The surface covered by this nanobody lay on the helices of a tetrapyrrole biosynthesis glutamyl-tRNA reductase dimerisation domain-containing protein from Haloferacaceae. It combined a patch of valine, leucine, alanine and threonine side chains with polar neighbours, many of them acidic.

Target sequence: MTDLSPDVHAVLTQLLDEAREHVRAGDSETAYELVETGETVTKNKVPAGELKARLLHGWAELPSLVEHDPAVATEYLQSMQRLLDEQSG

Starting nanobody sequence: EVQLVESGGGLVQAGESLRLSCAASGSISSSAIYGWYRQPPGKQREGVAAILLFNITVYAESVKGRFAISKANAKNTVYLQMNSLRPEDTAVYYCKVIQSRSGYWGQGTQVTVSS

Predicted complex (target, then binder):
Amino acid sequence: MTDLSPDVHAVLTQLLDEAREHVRAGDSETAYELVETGETVTKNKVPAGELKARLLHGWAELPSLVEHDPAVATEYLQSMQRLLDEQSG
Amino acid sequence: EVQLVESGGGLVQAGESLRLSCAASGSISSSAIYGWYRQPPGKQREGVAAILLFNITVYAESVKGRFAISKANAKNTVYLQMNSLRPEDTAVYYCKVIQSRSGYWGQGTQVTVSS
Repeated sequence: MTDLSPDVHAVLTQLLDEAREHVRAGDSETAYELVETGETVTKNKVPAGELKARLLHGWAELPSLVEHDPAVATEYLQSMQRLLDEQSG
Repeated sequence: EVQLVESGGGLVQAGESLRLSCAASGSISSSAIYGWYRQPPGKQREGVAAILLFNITVYAESVKGRFAISKANAKNTVYLQMNSLRPEDTAVYYCKVIQSRSGYWGQGTQVTVSS
């Protein structure tokens, strides 16, 4: 069980969902903005540990995936959501 | 549909402050993300600040400690308090609202900081 605050969990969920929606819509610029925001929230608000490290890795990989492989990017965002839910619940 | 109206821009001297406002109207989700962006002369638009659920805020490194984003929930209005302004803060400032499948931009407000 992680000690991730429910508010931070909800914000990260929102960012992952919005990023996925904008990738699907072909709005890569908004997707990049959301990914950058997610990385910053993770750095500032997620406690040190495995969840933080894995989320930061995921955020760092996403810009290339959004640019080159949008379908893979949406799957990757979903896997990050599953990671977040598993670690918090 | 969402409409955004920015105000508060102008010409100021370095070291002075300005407060930008962004009034949002239309069908706005309670979970919408509000952000301020700026486009300096001859450069690409860049993120400045965002306010998320639970008033979680993020800032660009270049403005941390000088700018503050806030939201008046009852008014659907977001503010950007800009203190200790510098000539490099000169830009057109844009408000953006991001919600499911949509990003909405305001028309922008010019901020000019002279030395």

All structures and binding changes described here came from a model's predictions, and none was measured. Residues are numbered sequentially along each chain, without an antibody numbering scheme.

At the start, the binder's CDR2 laid Leu52, Phe54, Ile56 and Val58 across the largely nonpolar patch, while CDR1 met target Gln14. In CDR3, Lys96 and Arg101 formed salt bridges with target Glu33 and Glu21, respectively. Each variant was made from and compared with the reference, the best design up to that point.

V58I, in CDR2, was predicted to be harmless but no help, and was not kept. Valine lay against target Thr40 and Val41, and the longer isoleucine also reached Thr37. The site apparently had room for an extra carbon without rewarding it.

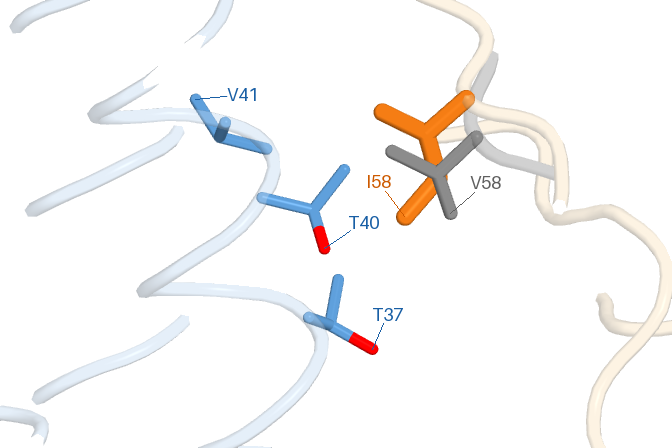
V58I, with the old side chain in gray, the new one in orange, and target Thr37, Thr40 and Val41 in blue. Throughout, dashed lines are the polar contacts of just the one model drawn; the description keeps to bonds found in a majority of the models.

I33T/K96Q ranked far lower. In the reference, binder Ile33 rested on target Gln14, while Lys96 supplemented its salt bridge with a hydrogen bond to target Thr30. The variant could not be placed reliably. Removing a positive charge opposite a glutamate was a plausible cost, but the two mutations were not separated.

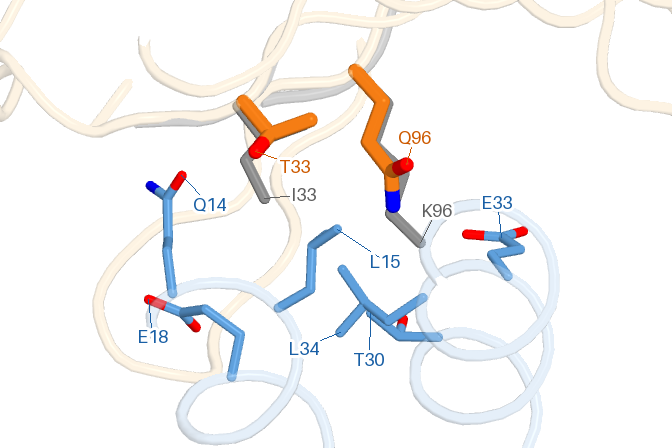
I33T/K96Q laid onto the reference pose, with target Gln14, Leu15, Glu18, Thr30, Glu33 and Leu34.

S31H/S102N left predicted binding about the same, and the reference stood. In CDR1, histidine retained serine's backbone hydrogen bond to target Gln14, a kind of bond that needs no particular side chain. In CDR3, asparagine only grazed target His22, as serine had.

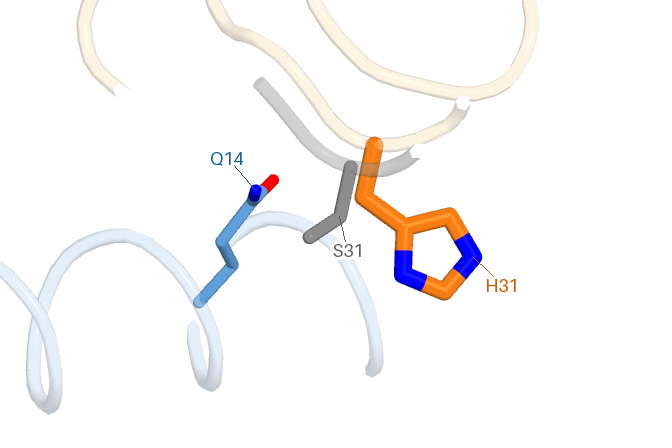
S31H beside target Gln14.

F54I/S102A came out behind in the prediction. Binder Phe54 had covered target Asp7 and Ala10, whereas Ser102 scarcely met the target. That made the lost ring the likelier cause, although there was no dependable model of the new complex.

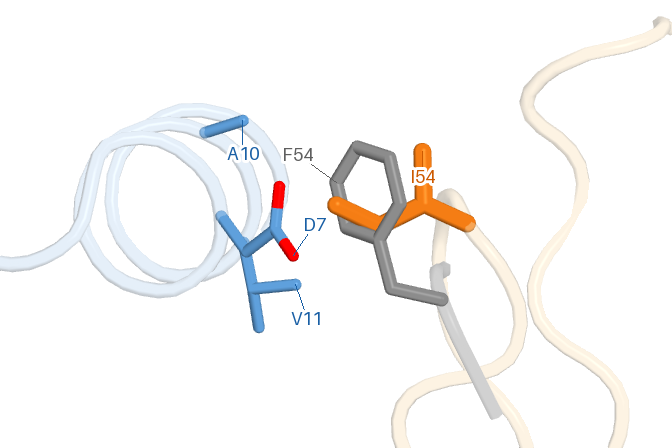
F54I with target Asp7, Ala10 and Val11.

F54G alone also had a negative predicted effect. Glycine left no side chain to cover target Asp7 and Ala10, and may also have loosened the loop. The binder's position became uncertain.

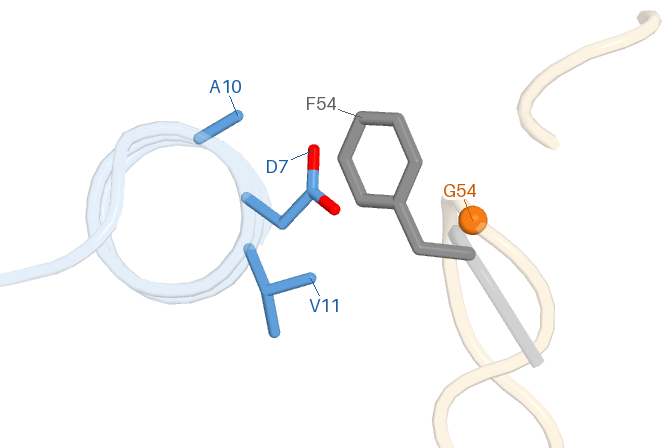
F54G with target Asp7, Ala10 and Val11.

L53N/S102Q ranked higher and became the reference. In CDR2, Leu53 had pressed against target Gln14, while asparagine only brushed Gln14 and Val11. Binder residue 102 remained in marginal contact with target His22. A polar residue may have suited position 53 better, but neither mutation could be credited alone.

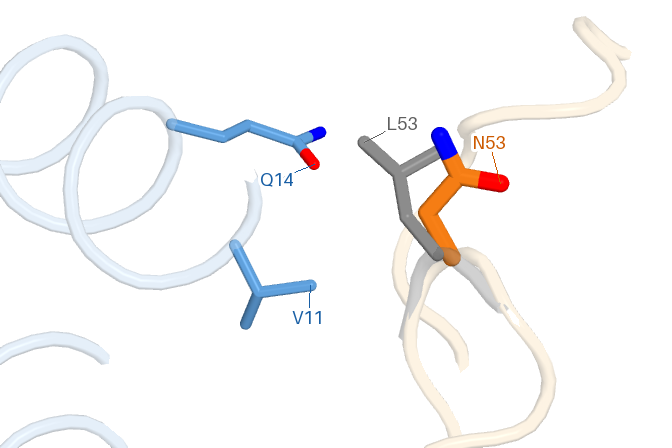
L53N near target Val11 and Gln14.

With S100G, predicted binding was stronger, and the mutation was carried forward. In the reference, Ser100 of CDR3 hardly reached target Glu18, whereas glycine made backbone hydrogen bonds to both Glu18 and His22. Lacking a side chain, glycine probably let the loop bend or approach the helix more freely.

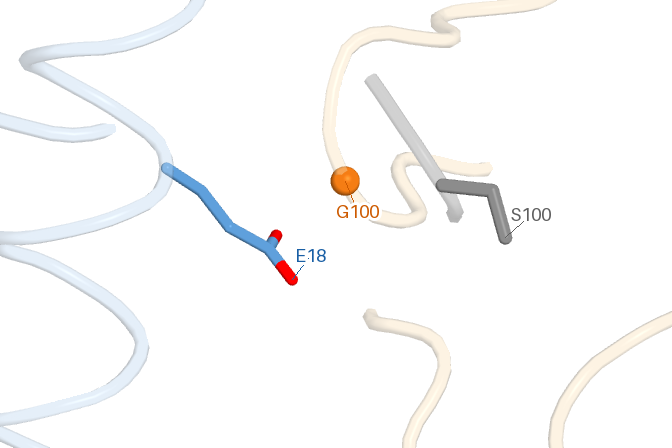
S100G beside target Glu18.

F54N was predicted to be very harmful. Asparagine touched and hydrogen-bonded to target Asp7 but gave up the ring's contacts with Ala10 and Val11. Among other shifts, binder Leu52 left target Thr37, Gly100 lost its bond to target Glu18, and Arg101 approached the target's like-charged Arg24. A polar bond seemed a poor exchange for nonpolar coverage.

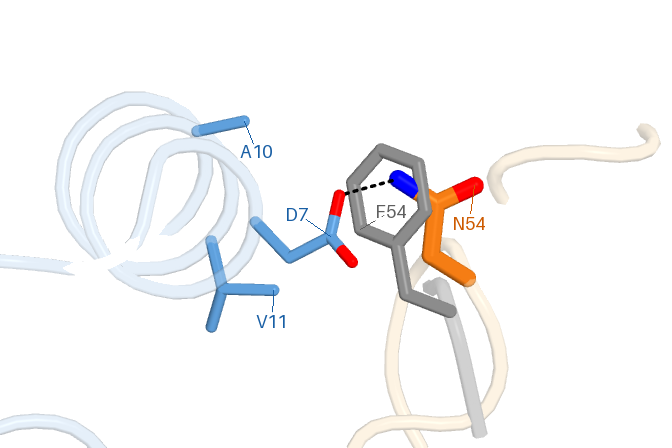
F54N with target Asp7, Ala10 and Val11.

Y59S came out ahead in the prediction and was adopted. Both tyrosine and serine at this CDR2 position only skimmed target Thr40, and binder Lys96 lost its packing against target Glu33. These contacts did not explain the gain.

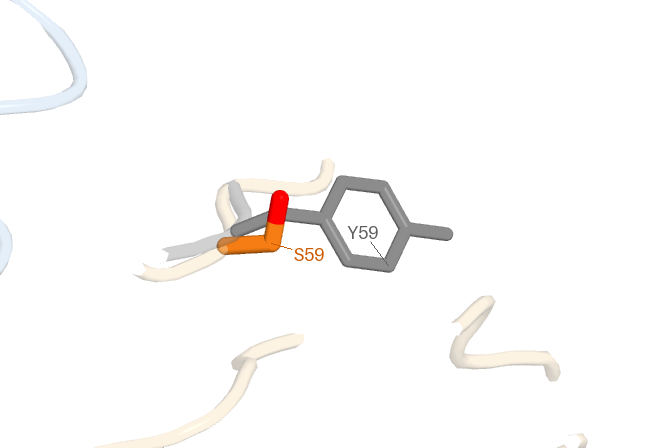
Y59S, with no target residue near enough to be drawn.

G100S, a return to the starting residue, ranked far lower. The backbone hydrogen bonds to target Glu18 and His22 gave way to a faint contact with Glu18, supporting the idea that even a small side chain hindered this part of CDR3.

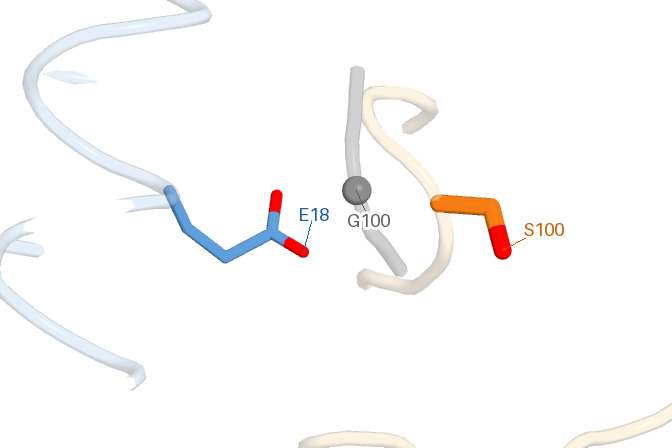
G100S beside target Glu18.

I98L made predicted binding much weaker. Either isomer at this CDR3 position sat against target Thr30 and Leu34. With leucine, however, binder Gly100 lost its bonds to target Glu18 and His22, and binder Trp105 came away from target Glu33. Isoleucine's branch next to the backbone may have helped hold the loop in shape.

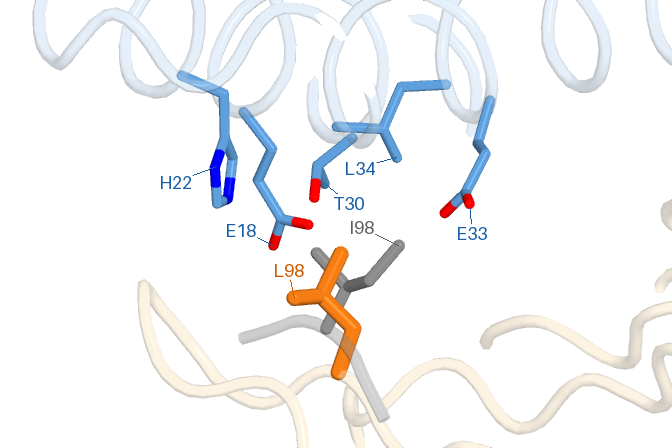
I98L among target Glu18, His22, Thr30, Glu33 and Leu34.

F54G, tried on the updated reference, fell far behind in the prediction. Glycine kept no steady contact where the ring had covered target Asp7, Ala10 and Val11. Binder Ile56 lost target Val8, and Gly100 its bond to target Glu18. New contacts with target Glu36, Asn44 and Lys45 suggested a shifted binder but did not compensate.

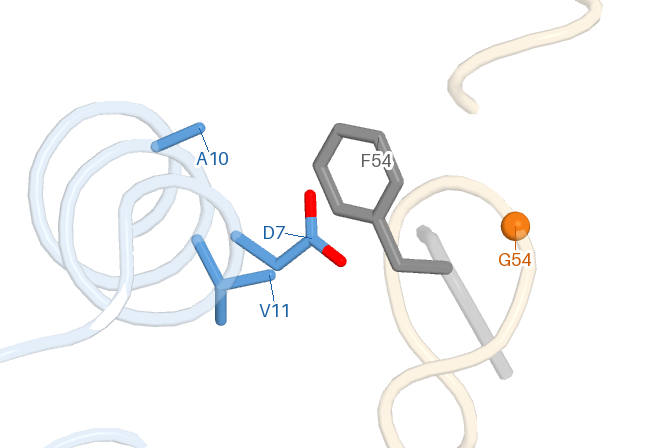
F54G with target Asp7, Ala10 and Val11.

The predicted effect of F54L/G100N was strongly negative. The pair removed both the ring over target Asp7, Ala10 and Val11 and the glycine bonded to Glu18 and His22. No trustworthy arrangement emerged, and either loss could have been responsible.

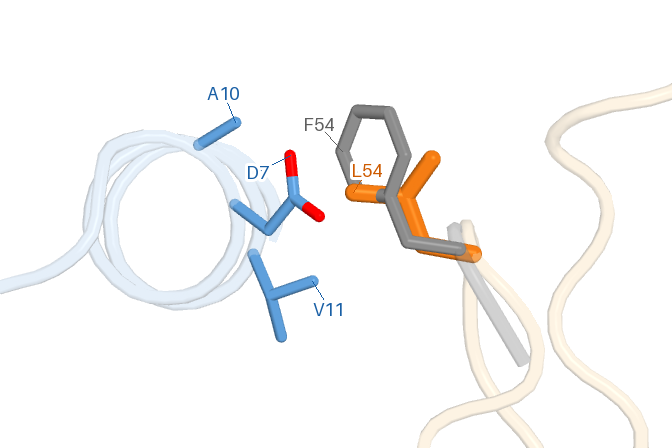
F54L with target Asp7, Ala10 and Val11.

I33R/F54K ranked much lower. Long, positively charged side chains replaced the hydrophobic ones on target Gln14 and around Ala10, and the binding geometry was left unresolved. Although the target offered acidic residues nearby, added charge apparently could not replace the packing.

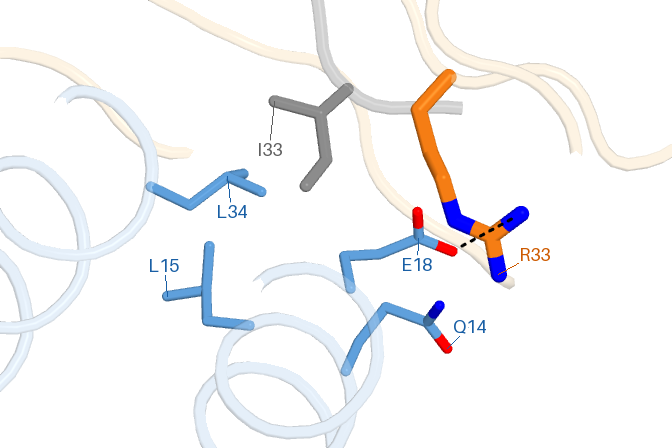
I33R with target Gln14, Leu15, Glu18 and Leu34.

G103A was predicted to be helpful and joined the reference. Glycine at this CDR3 position had lightly touched target His22, and alanine extended that light contact to Asp27 and Thr30. Binder Lys96 regained its packing on target Glu33 as Trp105 lost its own. The methyl group may have filled a small gap or steadied the loop.

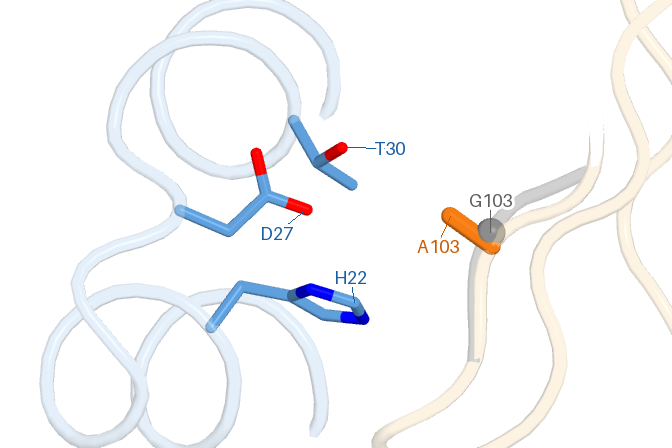
G103A with target His22, Asp27 and Thr30.

F54G in this new background gave much weaker predicted binding. Of the ring's contacts with target Asp7, Ala10 and Val11, only a glancing touch on Asp7 remained. Little else changed beyond binder Trp105 returning to target Glu33, which pointed to the missing ring itself as the cause.

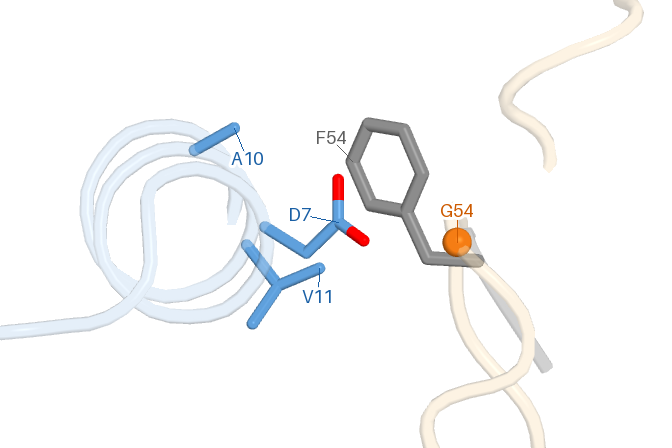
F54G with target Asp7, Ala10 and Val11.

A103L came out far behind in the prediction. Leucine packed against target Thr30, which alanine had merely brushed, but binder Lys96 lost its hydrogen bond to that threonine. The salt bridge from framework Arg45 to target Glu29 also disappeared, and binder Leu52 moved from target Thr37 to Val41. The extra bulk seemed to push the interface out of register.

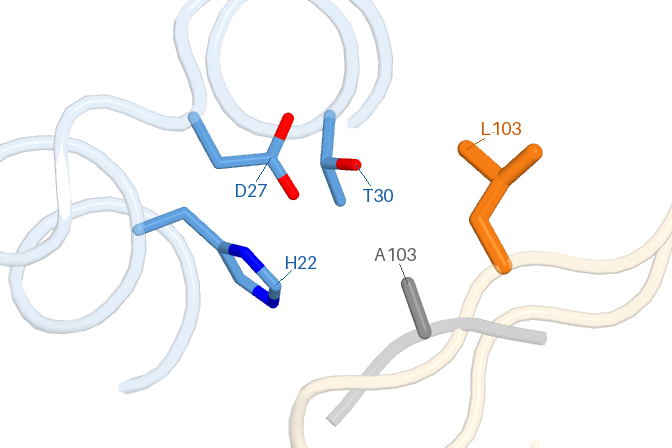
A103L with target His22, Asp27 and Thr30.

L52Q/F54L was predicted to be severely harmful. Binder Leu52 had nestled among target Val11, Leu15 and Thr37, sharing Val11 with Phe54. A polar amide and a smaller hydrophobic group probably disrupted this cluster, but the complex could not be modelled with confidence, and their separate costs remained unknown.

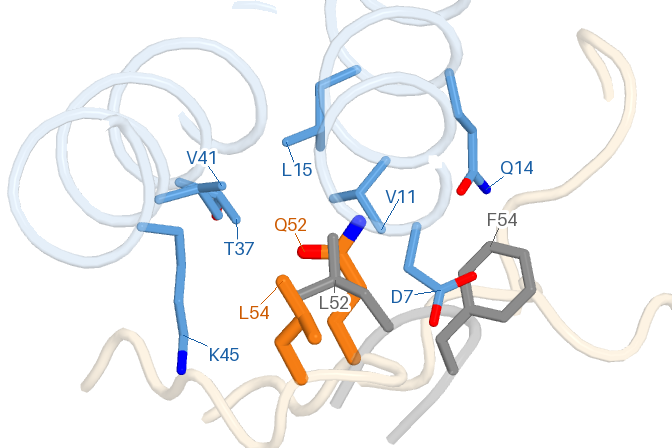
L52Q/F54L with target Asp7, Val11, Gln14, Leu15, Thr37, Val41 and Lys45.

The best design overall carried L53N/Y59S/S100G/S102Q/G103A. It ranked far higher than the starting nanobody, and its interface was predicted with confidence.

Final sequence: EVQLVESGGGLVQAGESLRLSCAASGSISSSAIYGWYRQPPGKQREGVAAILNFNITVSAESVKGRFAISKANAKNTVYLQMNSLRPEDTAVYYCKVIQGRQAYWGQGTQVTVSS

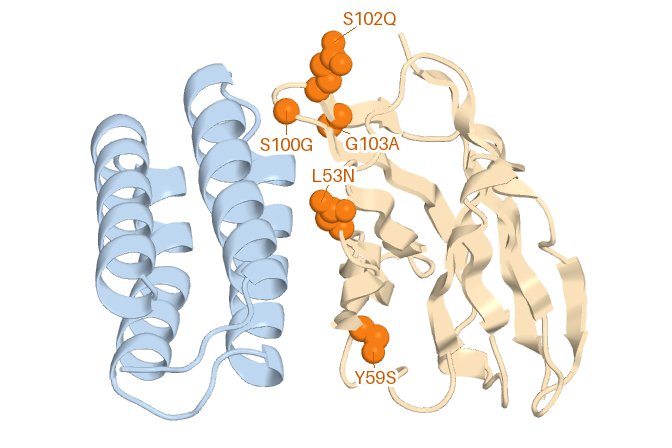
The final complex, with the target in pale blue, the binder in pale orange and the side chains that differ from the start as orange spheres.

Against this target, the predictions favored a hydrophobic CDR2 face, with Leu52, Phe54, Ile56 and Val58 covering the patch around target Val8, Val11 and Val41. Position 58 accepted valine or isoleucine, but every variant lacking the aromatic Phe54 ranked lower. Polar residues suited the binder's marginal positions 53, 59 and 102, for reasons the contacts left unclear.

In CDR3, the predictions favored a precise fit: β-branched isoleucine at 98 over target Thr30 and Leu34, glycine at 100 for backbone bonds to target Glu18 and His22, and a small alanine at 103. The best design also set binder Lys96 and Arg45 against target Glu33 and Glu29, and binder Ser31 and Ile33 against target Gln14, although none of these was tested alone. The changes to avoid, by these predictions, were removal of the ring at 54, serine at 100, and leucine at 98 or 103, where local packing survived or grew while neighbouring hydrogen bonds were lost.